Biochemist: This target, an outer membrane beta-barrel protein from Geothrix, offers a curved, largely greasy wall edged with polar loops. How does a minibinder hold on to that?

The target sequence is MMIRSTLRYLALGALLAGTSLVAQETQKTWTAGASLTSALDGLKEVTHNTTGFVVDFGYNGHLGNSTVPFRASLGYQYFPGSDHLGLKQSLTSFQVAGDIFIASPWTDLQFITGLSINKYKVKSEAAGLGSSTDNVKGPKFGARLGLEYRFTPAWSGQLLVQMTELGTDATRTTGINPSWVQAGVKFHF

The starting binder is DDDDDDWWSAESYRRLFENGFFNASSKHDRPVFAVFRAIIDKMLDDDDDDFDEIFIIIIRGIIVLRR

Backbone model:
């Protein structure tokens, strides 16, 4: 009786194949993106590592009844840790973000500003003691700033700075604000 | 007194998203925005902070959007 597991697998497969085809028929309102991250001080204090990644899916529209372009996105963010004094902490999150796009003086380049809601999970590994995973209580908020260049009708490059909050007992440190720079590509379909 | 540093309160973020984002007048976008609202509401719910529950909501939302 694996109906729930089978449904999850089928739904995920249909997303990867069927939703992409349907989205293409509706004139490239969707994006799928992948980015590499470079950690800033707030994130390095947790992971002691430089690099992570973000994958995301976005839906493009307009803000309210205006002509201001808007993207709602859902992201998965992973920041692997490195060993530091016998402890390795990796940070994982789901993110919902809303971005607006502001025209620039240069054709095909737009500025981005946005807000995010994040749900974090911390994995801690201690040498010789094993590992534990702690869900961080409560939502964590963030701000997004950057730019996106559309170099073809289907492809854009994005550079983004994100600043979020974490500040929980799961990291032993209150007030930690993970922040990073990310650069990546987005496929419009 | 209530001078906390929580200008990031969950209700403030929800109102910002609803007034600026989910209050869009486009009728063809409403199912997508409903899925995003459901994910945000789960993220804002302190009683259930499980990644698996958020993942389930995402999958349900995808099924709804396939209609």
């Amino acid at each position: 009786m694996m109906i729930r597991s089978t449904l999850r697998y089928l739904a995920l497969g249909a997303l990867l194949a069927g939703t992409s085809l349907v989205a293409q028929e509706t004139q490239k309102t969707w994006t799928a993106g992948a980015s590499l991250t470079s950690a800033l001080d707030g994130l390095k204090e947790v992971t002691h590592n430089t690099t992570g990644f973000v994958v995301d899916f976005g839906y493009n529209g307009h803000l309210g009844n205006s002509t201001v372009p808007f993207r709602a996105s859902l992201g998965y963010q992973y920041f692997p840790g490195s060993d530091h004094l016998g402890l390795k902490q990796s940070l994982t999150s789901f993110q919902v973000a809303g971005d607006i796009f502001i025209a620039s003086p240069w054709t095909d380049l737009q500025f981005i500003t946005g807000l995010s809601i994040n749900k974090y999970k911390v994995k801690s590994e201690a040498a010789g003691l094993g590992s534990s995973t702690d869900n961080v209580k409560g939502p964590k908020f963030g701000a997004r700033l950057g730019l996106e260049y559309r170099f073809t009708p289907a492809w854009s490059g994005q550079l983004l700075v994100q600043m979020t909050e974490l500040g929980t007992d799961a990291t032993r440190t209150t007030g930690i604000n993970p922040s990073w720079v990310q650069a990546g590509v987005k496929f419009h379909f | 007194d209530d001078d906390d540093d929580d200008w990031w309160s969950a209700e403030s973020y929800r109102r910002l998203f609803e007034n600026g984002f989910f209050n869009a007048s486009s009728k063809h976008d409403r199912p997508v925005f409903a899925v995003f609202r459901a994910i945000i509401d789960k993220m804002l719910d302190d009683d259930d902070d499980d990644f698996d529950e958020i993942f389930i909501i995402i999958i349900r939302g995808i099924i709804v959007l396939r209609r």

Structural biologist: At the outset, mostly by laying hydrophobic helix faces across the strands. Every structure and binding outcome we discuss is computed, not measured.

Biochemist: Say the binder gets D5R, D49I and I58V in the first round. Gain, loss or no real change?

Structural biologist: A predicted gain, so all three carry forward. In a binder loop, Asp49 made a backbone hydrogen bond to target Asn135; Ile49 makes one to Lys119 and also packs against it, plausibly using the lysine's hydrocarbon stem. In helix 3, Val58 keeps target Leu74 but trades Phe94 for Leu12. Position 5 has no lasting contact either way. The credit cannot be divided.

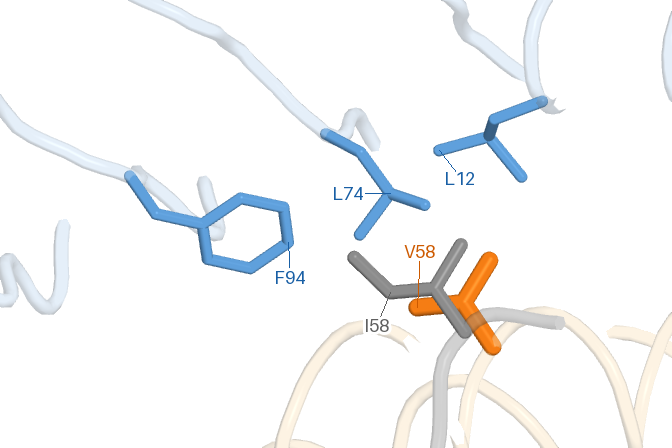
I58V near target Leu12, Leu74 and Phe94, with the old side chain gray, the new one orange and target residues blue. Only one of the repeated predictions is pictured each time, with dashes for its possible hydrogen bonds; the text follows the consensus of the predictions, so the two can differ.

Biochemist: Do A10G, F17Y and H28Q give stronger binding than the running best?

Structural biologist: Yes, stronger binding is predicted, and they stay. Loop residue His28 only grazed target Tyr59, whereas Gln28 makes a backbone hydrogen bond to it, and binder Asp29 gains one to target His62. These may outweigh a loss in helix 1, where Tyr17 gives up the phenylalanine's packing on target Leu115, Ser116 and Ile117. Position 10 remains marginal.

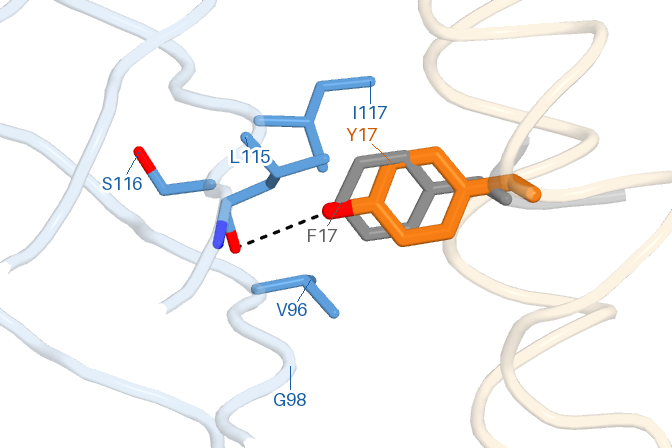
F17Y beside target Leu115, Ser116 and Ile117.

Biochemist: Is the binder worse after V32A, F33N and D52Y?

Structural biologist: Yes, far worse in the prediction, and its pose shifts. In helix 2, Ala32 still meets target Trp30 and Tyr59, but Asn33 loses the phenylalanine's hold on Tyr59 and Phe70. A small amide probably suits that aromatic patch poorly. Binder position 52 contributes little before or after.

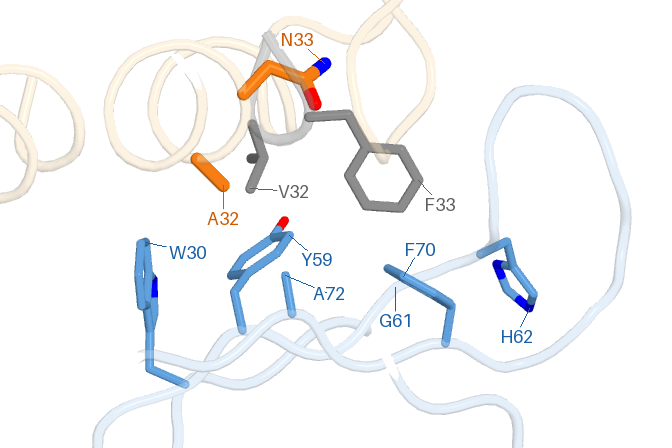
V32A and F33N near target Trp30, Tyr59 and Phe70.

Biochemist: What is the expected outcome of Q28M with F51M?

Structural biologist: Likely much impaired. Binder Met28 loses the hydrogen bond to target Tyr59. Met51, in helix 3, keeps most of the ring's neighbours and adds a backbone hydrogen bond to target Tyr9, but no longer reaches Phe94. Either loss could matter.

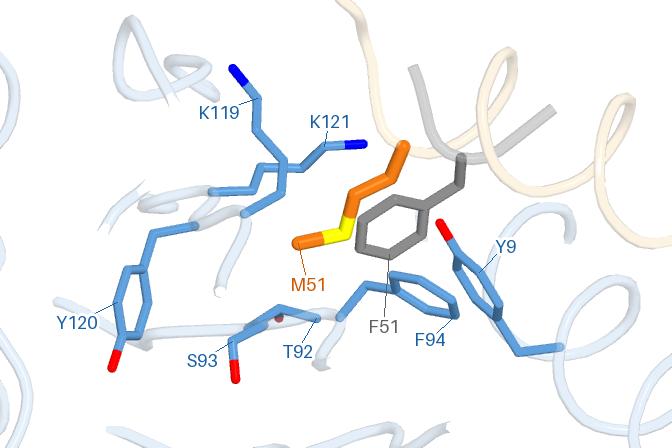
F51M among target Tyr9, Thr92, Phe94, Lys119 and Lys121.

Biochemist: With F51K and L65F, would you call it stronger or weaker?

Structural biologist: Much weaker, as modelled. Binder Phe51 lay across target Thr92, Ser93, Phe94, Lys119 and Lys121; Lys51 holds none of them, perhaps because those lysines repel it. Farther along helix 3, Leu65 only brushed target Trp30, and Phe65 finds no stable partner.

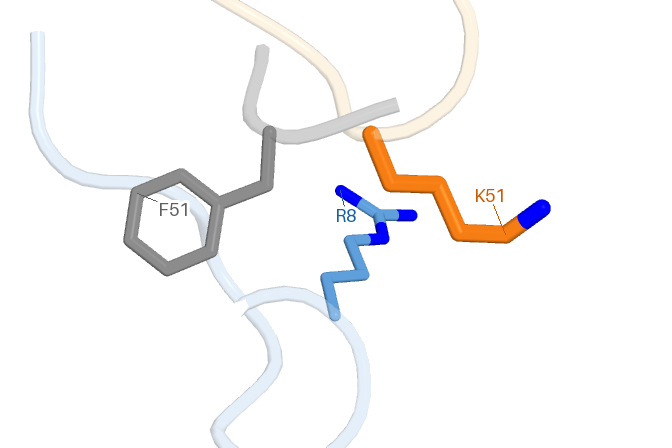
F51K with target Arg8, the old binder overlaid on the new pose.

Biochemist: Does the V32F, L65D variant weaken or strengthen the association?

Structural biologist: It is predicted to weaken it greatly. No reliable pose emerges, so the new contacts are unknown. Binder Val32 sat against target Trp30 and Tyr59, where a ring may be too bulky, and Asp65 could put charge near Trp30.

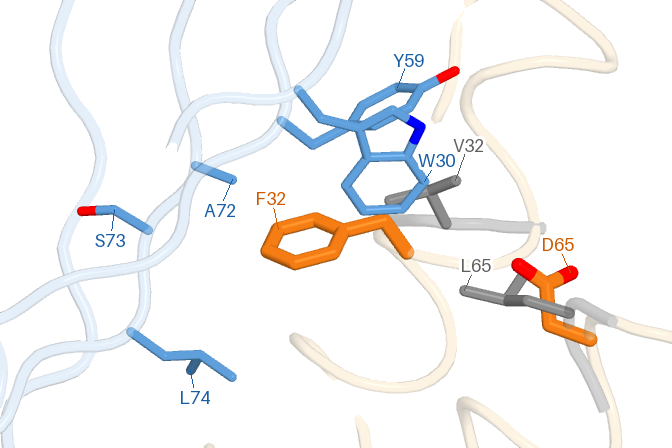
V32F and L65D with target Trp30 and Tyr59.

Biochemist: Suppose we introduce I54L and I56D into helix 3. Gain, loss or neither?

Structural biologist: A computed gain, and both are kept. Binder Leu54 packs on target Phe94 and Lys119, just as isoleucine did, and position 56 stays out of contact. Elsewhere, binder Met43 picks up target Lys119 and Tyr13 picks up Ser116, while other contacts lapse. The contacts don't clearly explain the improvement.

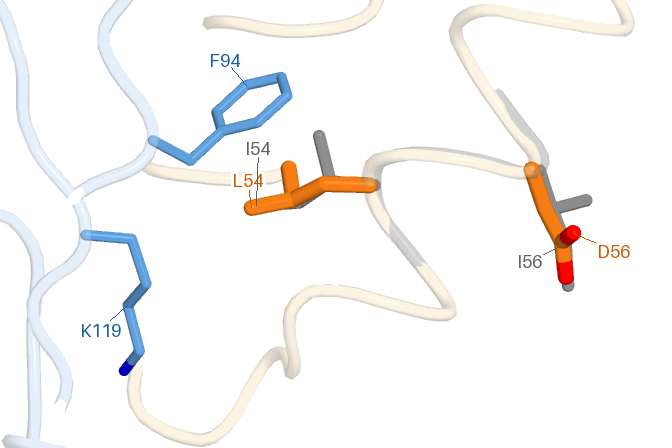
I54L and I56D with target Phe94 and Lys119.

Biochemist: Do F22L, I39M and I40V bring stronger binding?

Structural biologist: No, predicted binding weakens sharply. The binder's loop residue Phe22 covered target Phe70, Ala72, Val96, Ala97 and Gly98, and Leu22 loses that whole patch. Small target side chains presumably leave a shelf for a flat ring. In helix 2, Met39 retains target Leu74 and Phe94, and Val40 retains Val96 and adds Ile117, so I suspect F22L most.

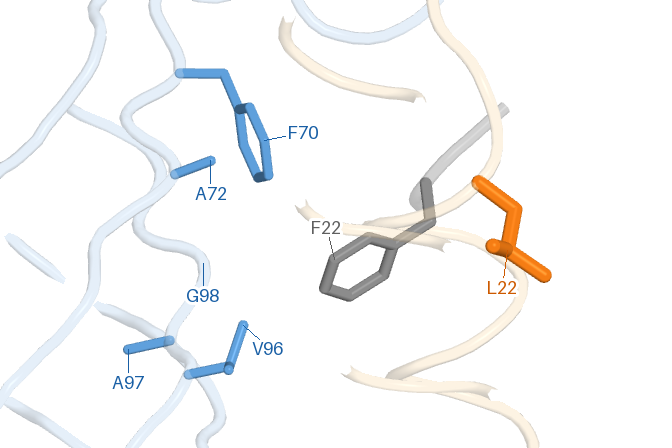
F22L by target Phe70, Ala72, Val96, Ala97 and Gly98.

Biochemist: Is it a worse binder with G20Q and I62V?

Structural biologist: Yes, it is expected to bind worse, despite new contacts. Binder Gln20 packs on target Leu63, which glycine only skimmed, and the previously unengaged position 62 reaches target Leu16. However, binder Phe21 loses target Ile100 and Phe22 loses Phe70. Replacing glycine may disturb the loop carrying those rings.

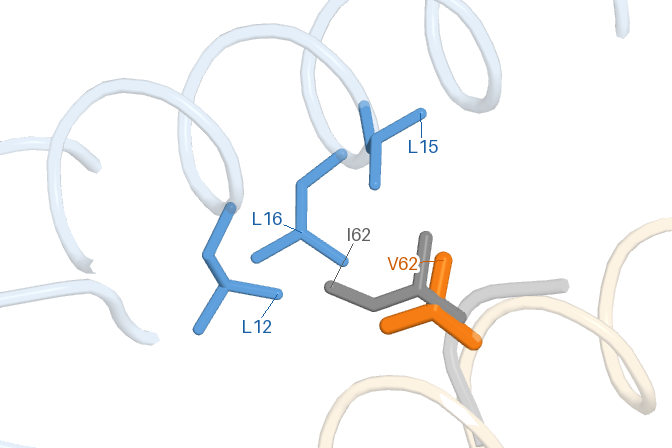
I62V near target Leu12, Leu15 and Leu16, the old binder overlaid on the new pose.

Biochemist: How should S12I, Y13N and G20Q compare with the running best?

Structural biologist: Likely far poorer, with a shifted pose. In helix 1, Tyr13 spanned target Leu115, Ser116, Ile117 and Phe141, and Asn13 has no lasting contact. Binder positions 12 and 20 stay peripheral. Losing a broad ring from that greasy patch is the probable cause.

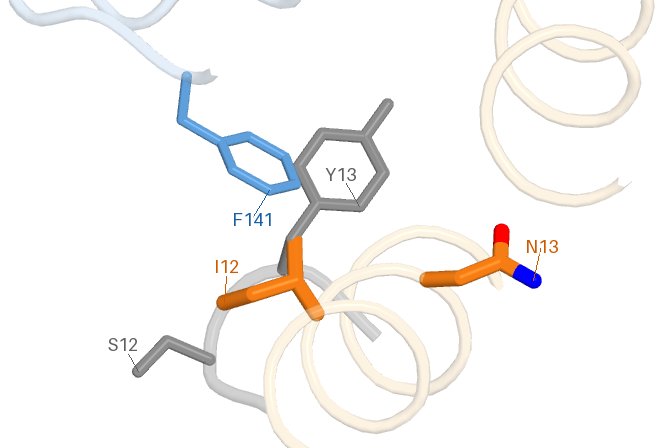
Y13N and S12I with target Phe141, the old binder overlaid on the new pose.

Biochemist: If N23S, Q28M and L44I were made, stronger or weaker?

Structural biologist: Weaker, the prediction says, and the binder moves. Its Ser23 hydrogen-bonds to target Gln27, replacing asparagine's backbone pairing with Gly64. Met28 packs on target Tyr59 without the hydrogen bond, and Ile44 in helix 2 keeps target Ile117 but loses Phe141. Binder Tyr13 also leaves its patch, so the loop's hydrogen bonds may help set the pose.

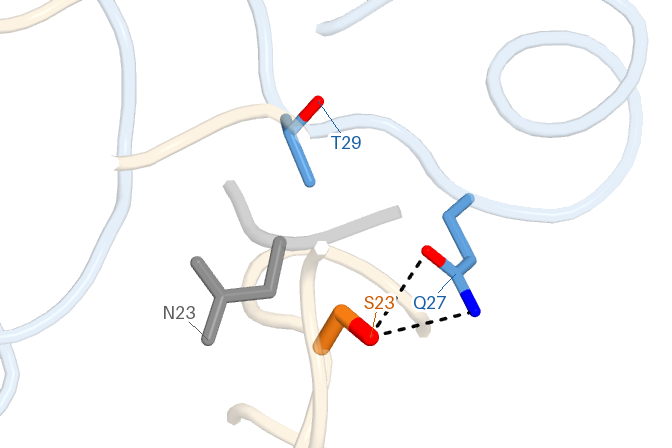
N23S near target Gln27 and Thr29, the old binder overlaid on the new pose.

Biochemist: Do R14M, F36G and F51G together weaken or strengthen the association?

Structural biologist: They weaken it severely in the model. Binder Gly36 abandons the ring's packing on target Ala72, Ser73 and Leu74, while Gly51 scarcely reaches Phe94 and Lys121. Glycine removes packing surface and may loosen both helices. Binder position 14 was marginal and loses even that contact.

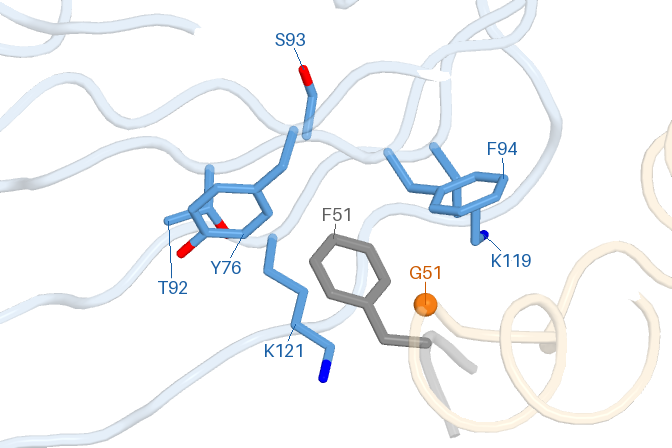
F51G near target Thr92, Phe94, Lys119 and Lys121.

Biochemist: Say we combine S9M with Y13N. Gain, loss or no change?

Structural biologist: A predicted loss, with a changed pose. Binder Asn13 leaves the tyrosine's patch around target Ile117 for Pro69, Ala103 and a hydrogen bond to the Phe101 backbone. Position 9 stays on the fringe. Both Y13N variants shift, suggesting that the ring anchors helix 1.

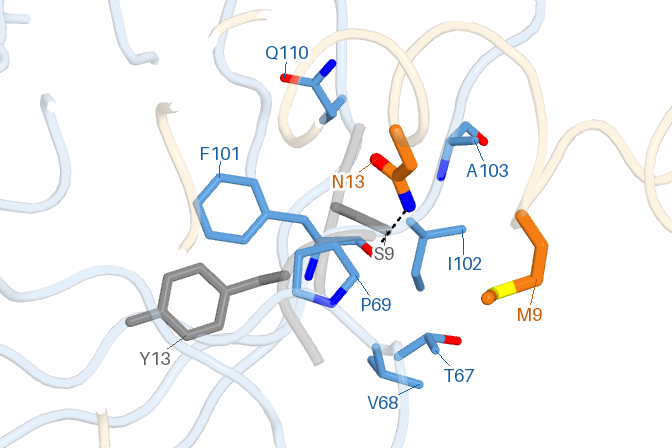
Y13N and S9M near target Pro69, Phe101 and Ala103, the old binder overlaid on the new pose.

Biochemist: Does binding strengthen with S9M, S25Q and D48E?

Structural biologist: No, it is predicted to weaken. The longer Glu48 in the binder's loop adds a salt bridge to target Lys137, but Gln25 merely packs on target Gly64 and Asn65, where serine made hydrogen bonds. Met9 remains peripheral, and binder Phe21 and Phe22 each lose some packing. The salt bridge apparently cannot compensate.

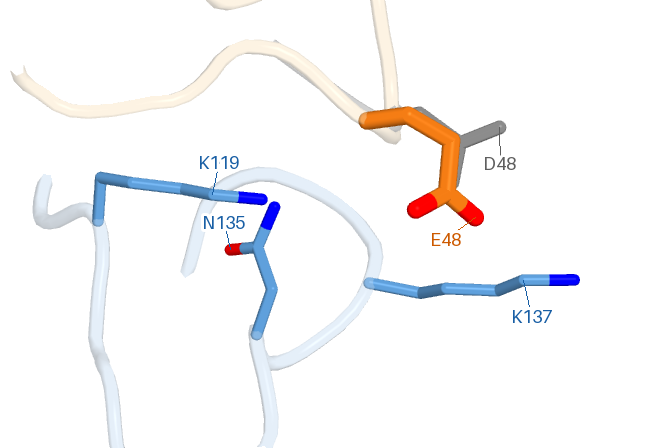
D48E with target Lys119, Asn135 and Lys137.

Biochemist: Is the binder worse after I39H, M43I and L54H?

Structural biologist: Yes, far worse by prediction, with no trustworthy pose. Binder Ile39, Met43 and Leu54 all packed on target Phe94, with Met43 extending to Ile117, Asn118 and Lys119. Polar histidines and a shorter, branched isoleucine plausibly spoil that cluster.

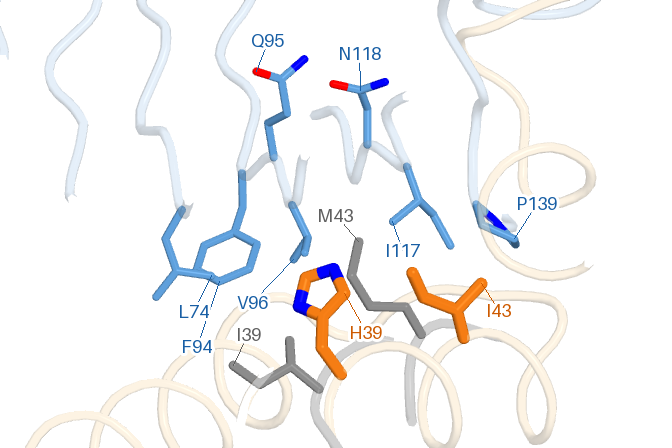
M43I and I39H near target Leu74, Phe94 and Ile117, the variant overlaid on the earlier pose.

Biochemist: And the expected result of G10P, F21W and F36I?

Structural biologist: Likely impaired. Binder Pro10 now packs on target Phe141, though proline can strain a helix. Trp21 keeps target Phe70, Gly98 and Ile100 but loses Leu63, and Ile36 keeps Leu74 while losing Ala72 and Ser73. Phenylalanine seems to fit better, though neither replacement is isolated.

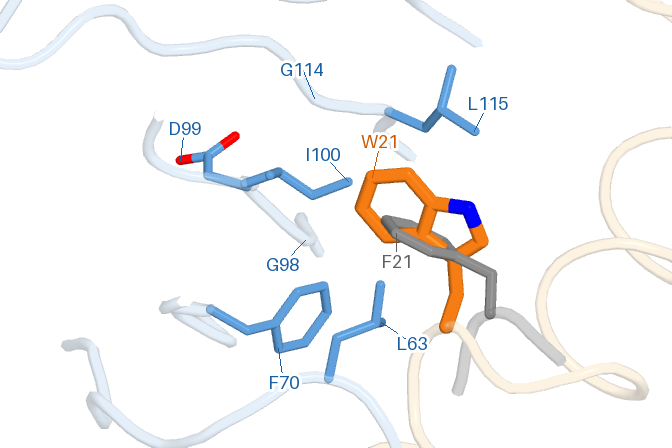
F21W among target Leu63, Phe70, Gly98 and Ile100.

Biochemist: Which design comes out best overall?

Structural biologist: The one from round seven, carrying D5R, A10G, F17Y, H28Q, D49I, I54L, I56D and I58V. It is predicted to bind far better than the start, with a confidently modelled interface.

Its sequence is DDDDRDWWSGESYRRLYENGFFNASSKQDRPVFAVFRAIIDKMLDDDDIDFDELFDIVIRGIIVLRR

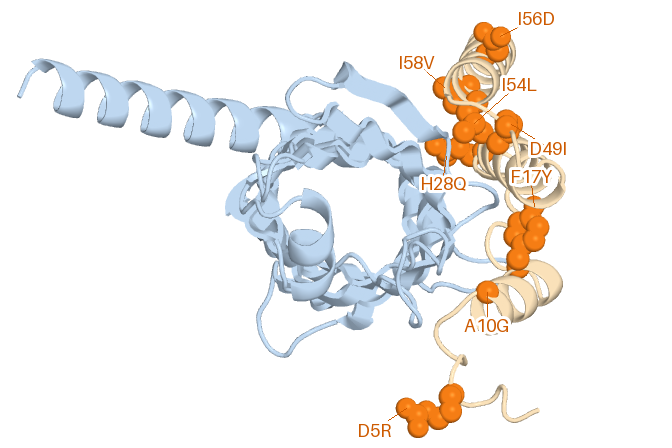
The final complex, target pale blue and binder pale orange, with side chains that differ from the start as orange spheres.

Biochemist: So what does this target want from a binder?

Structural biologist: The predictions favor aromatic rings spread across the strands: binder Tyr13 at target Ile117 and Phe141, Phe21 and Phe22 around Phe70 and Gly98, Phe33 at Tyr59, Phe36 at Ala72 and Leu74, and Phe51 at Phe94 and the neighbouring lysines. Between them, they favor a compact binder Val32 against target Trp30, and nonpolar Ile39, Met43 and Leu54 around target Phe94.

At the edges, they favor hydrogen bonds from binder Asn23, Ser25, Gln28 and Asp29 to target Tyr59 and the loop beyond it, and backbone bonds from binder residues 47 to 49 to target Lys119, Asn135 and Gly138. Since mutations came in groups, each assignment is an inference. The predictions argue against shrinking the rings, adding bulk at binder position 32, putting polar groups into the greasy cluster, or buying a peripheral contact at the expense of central packing.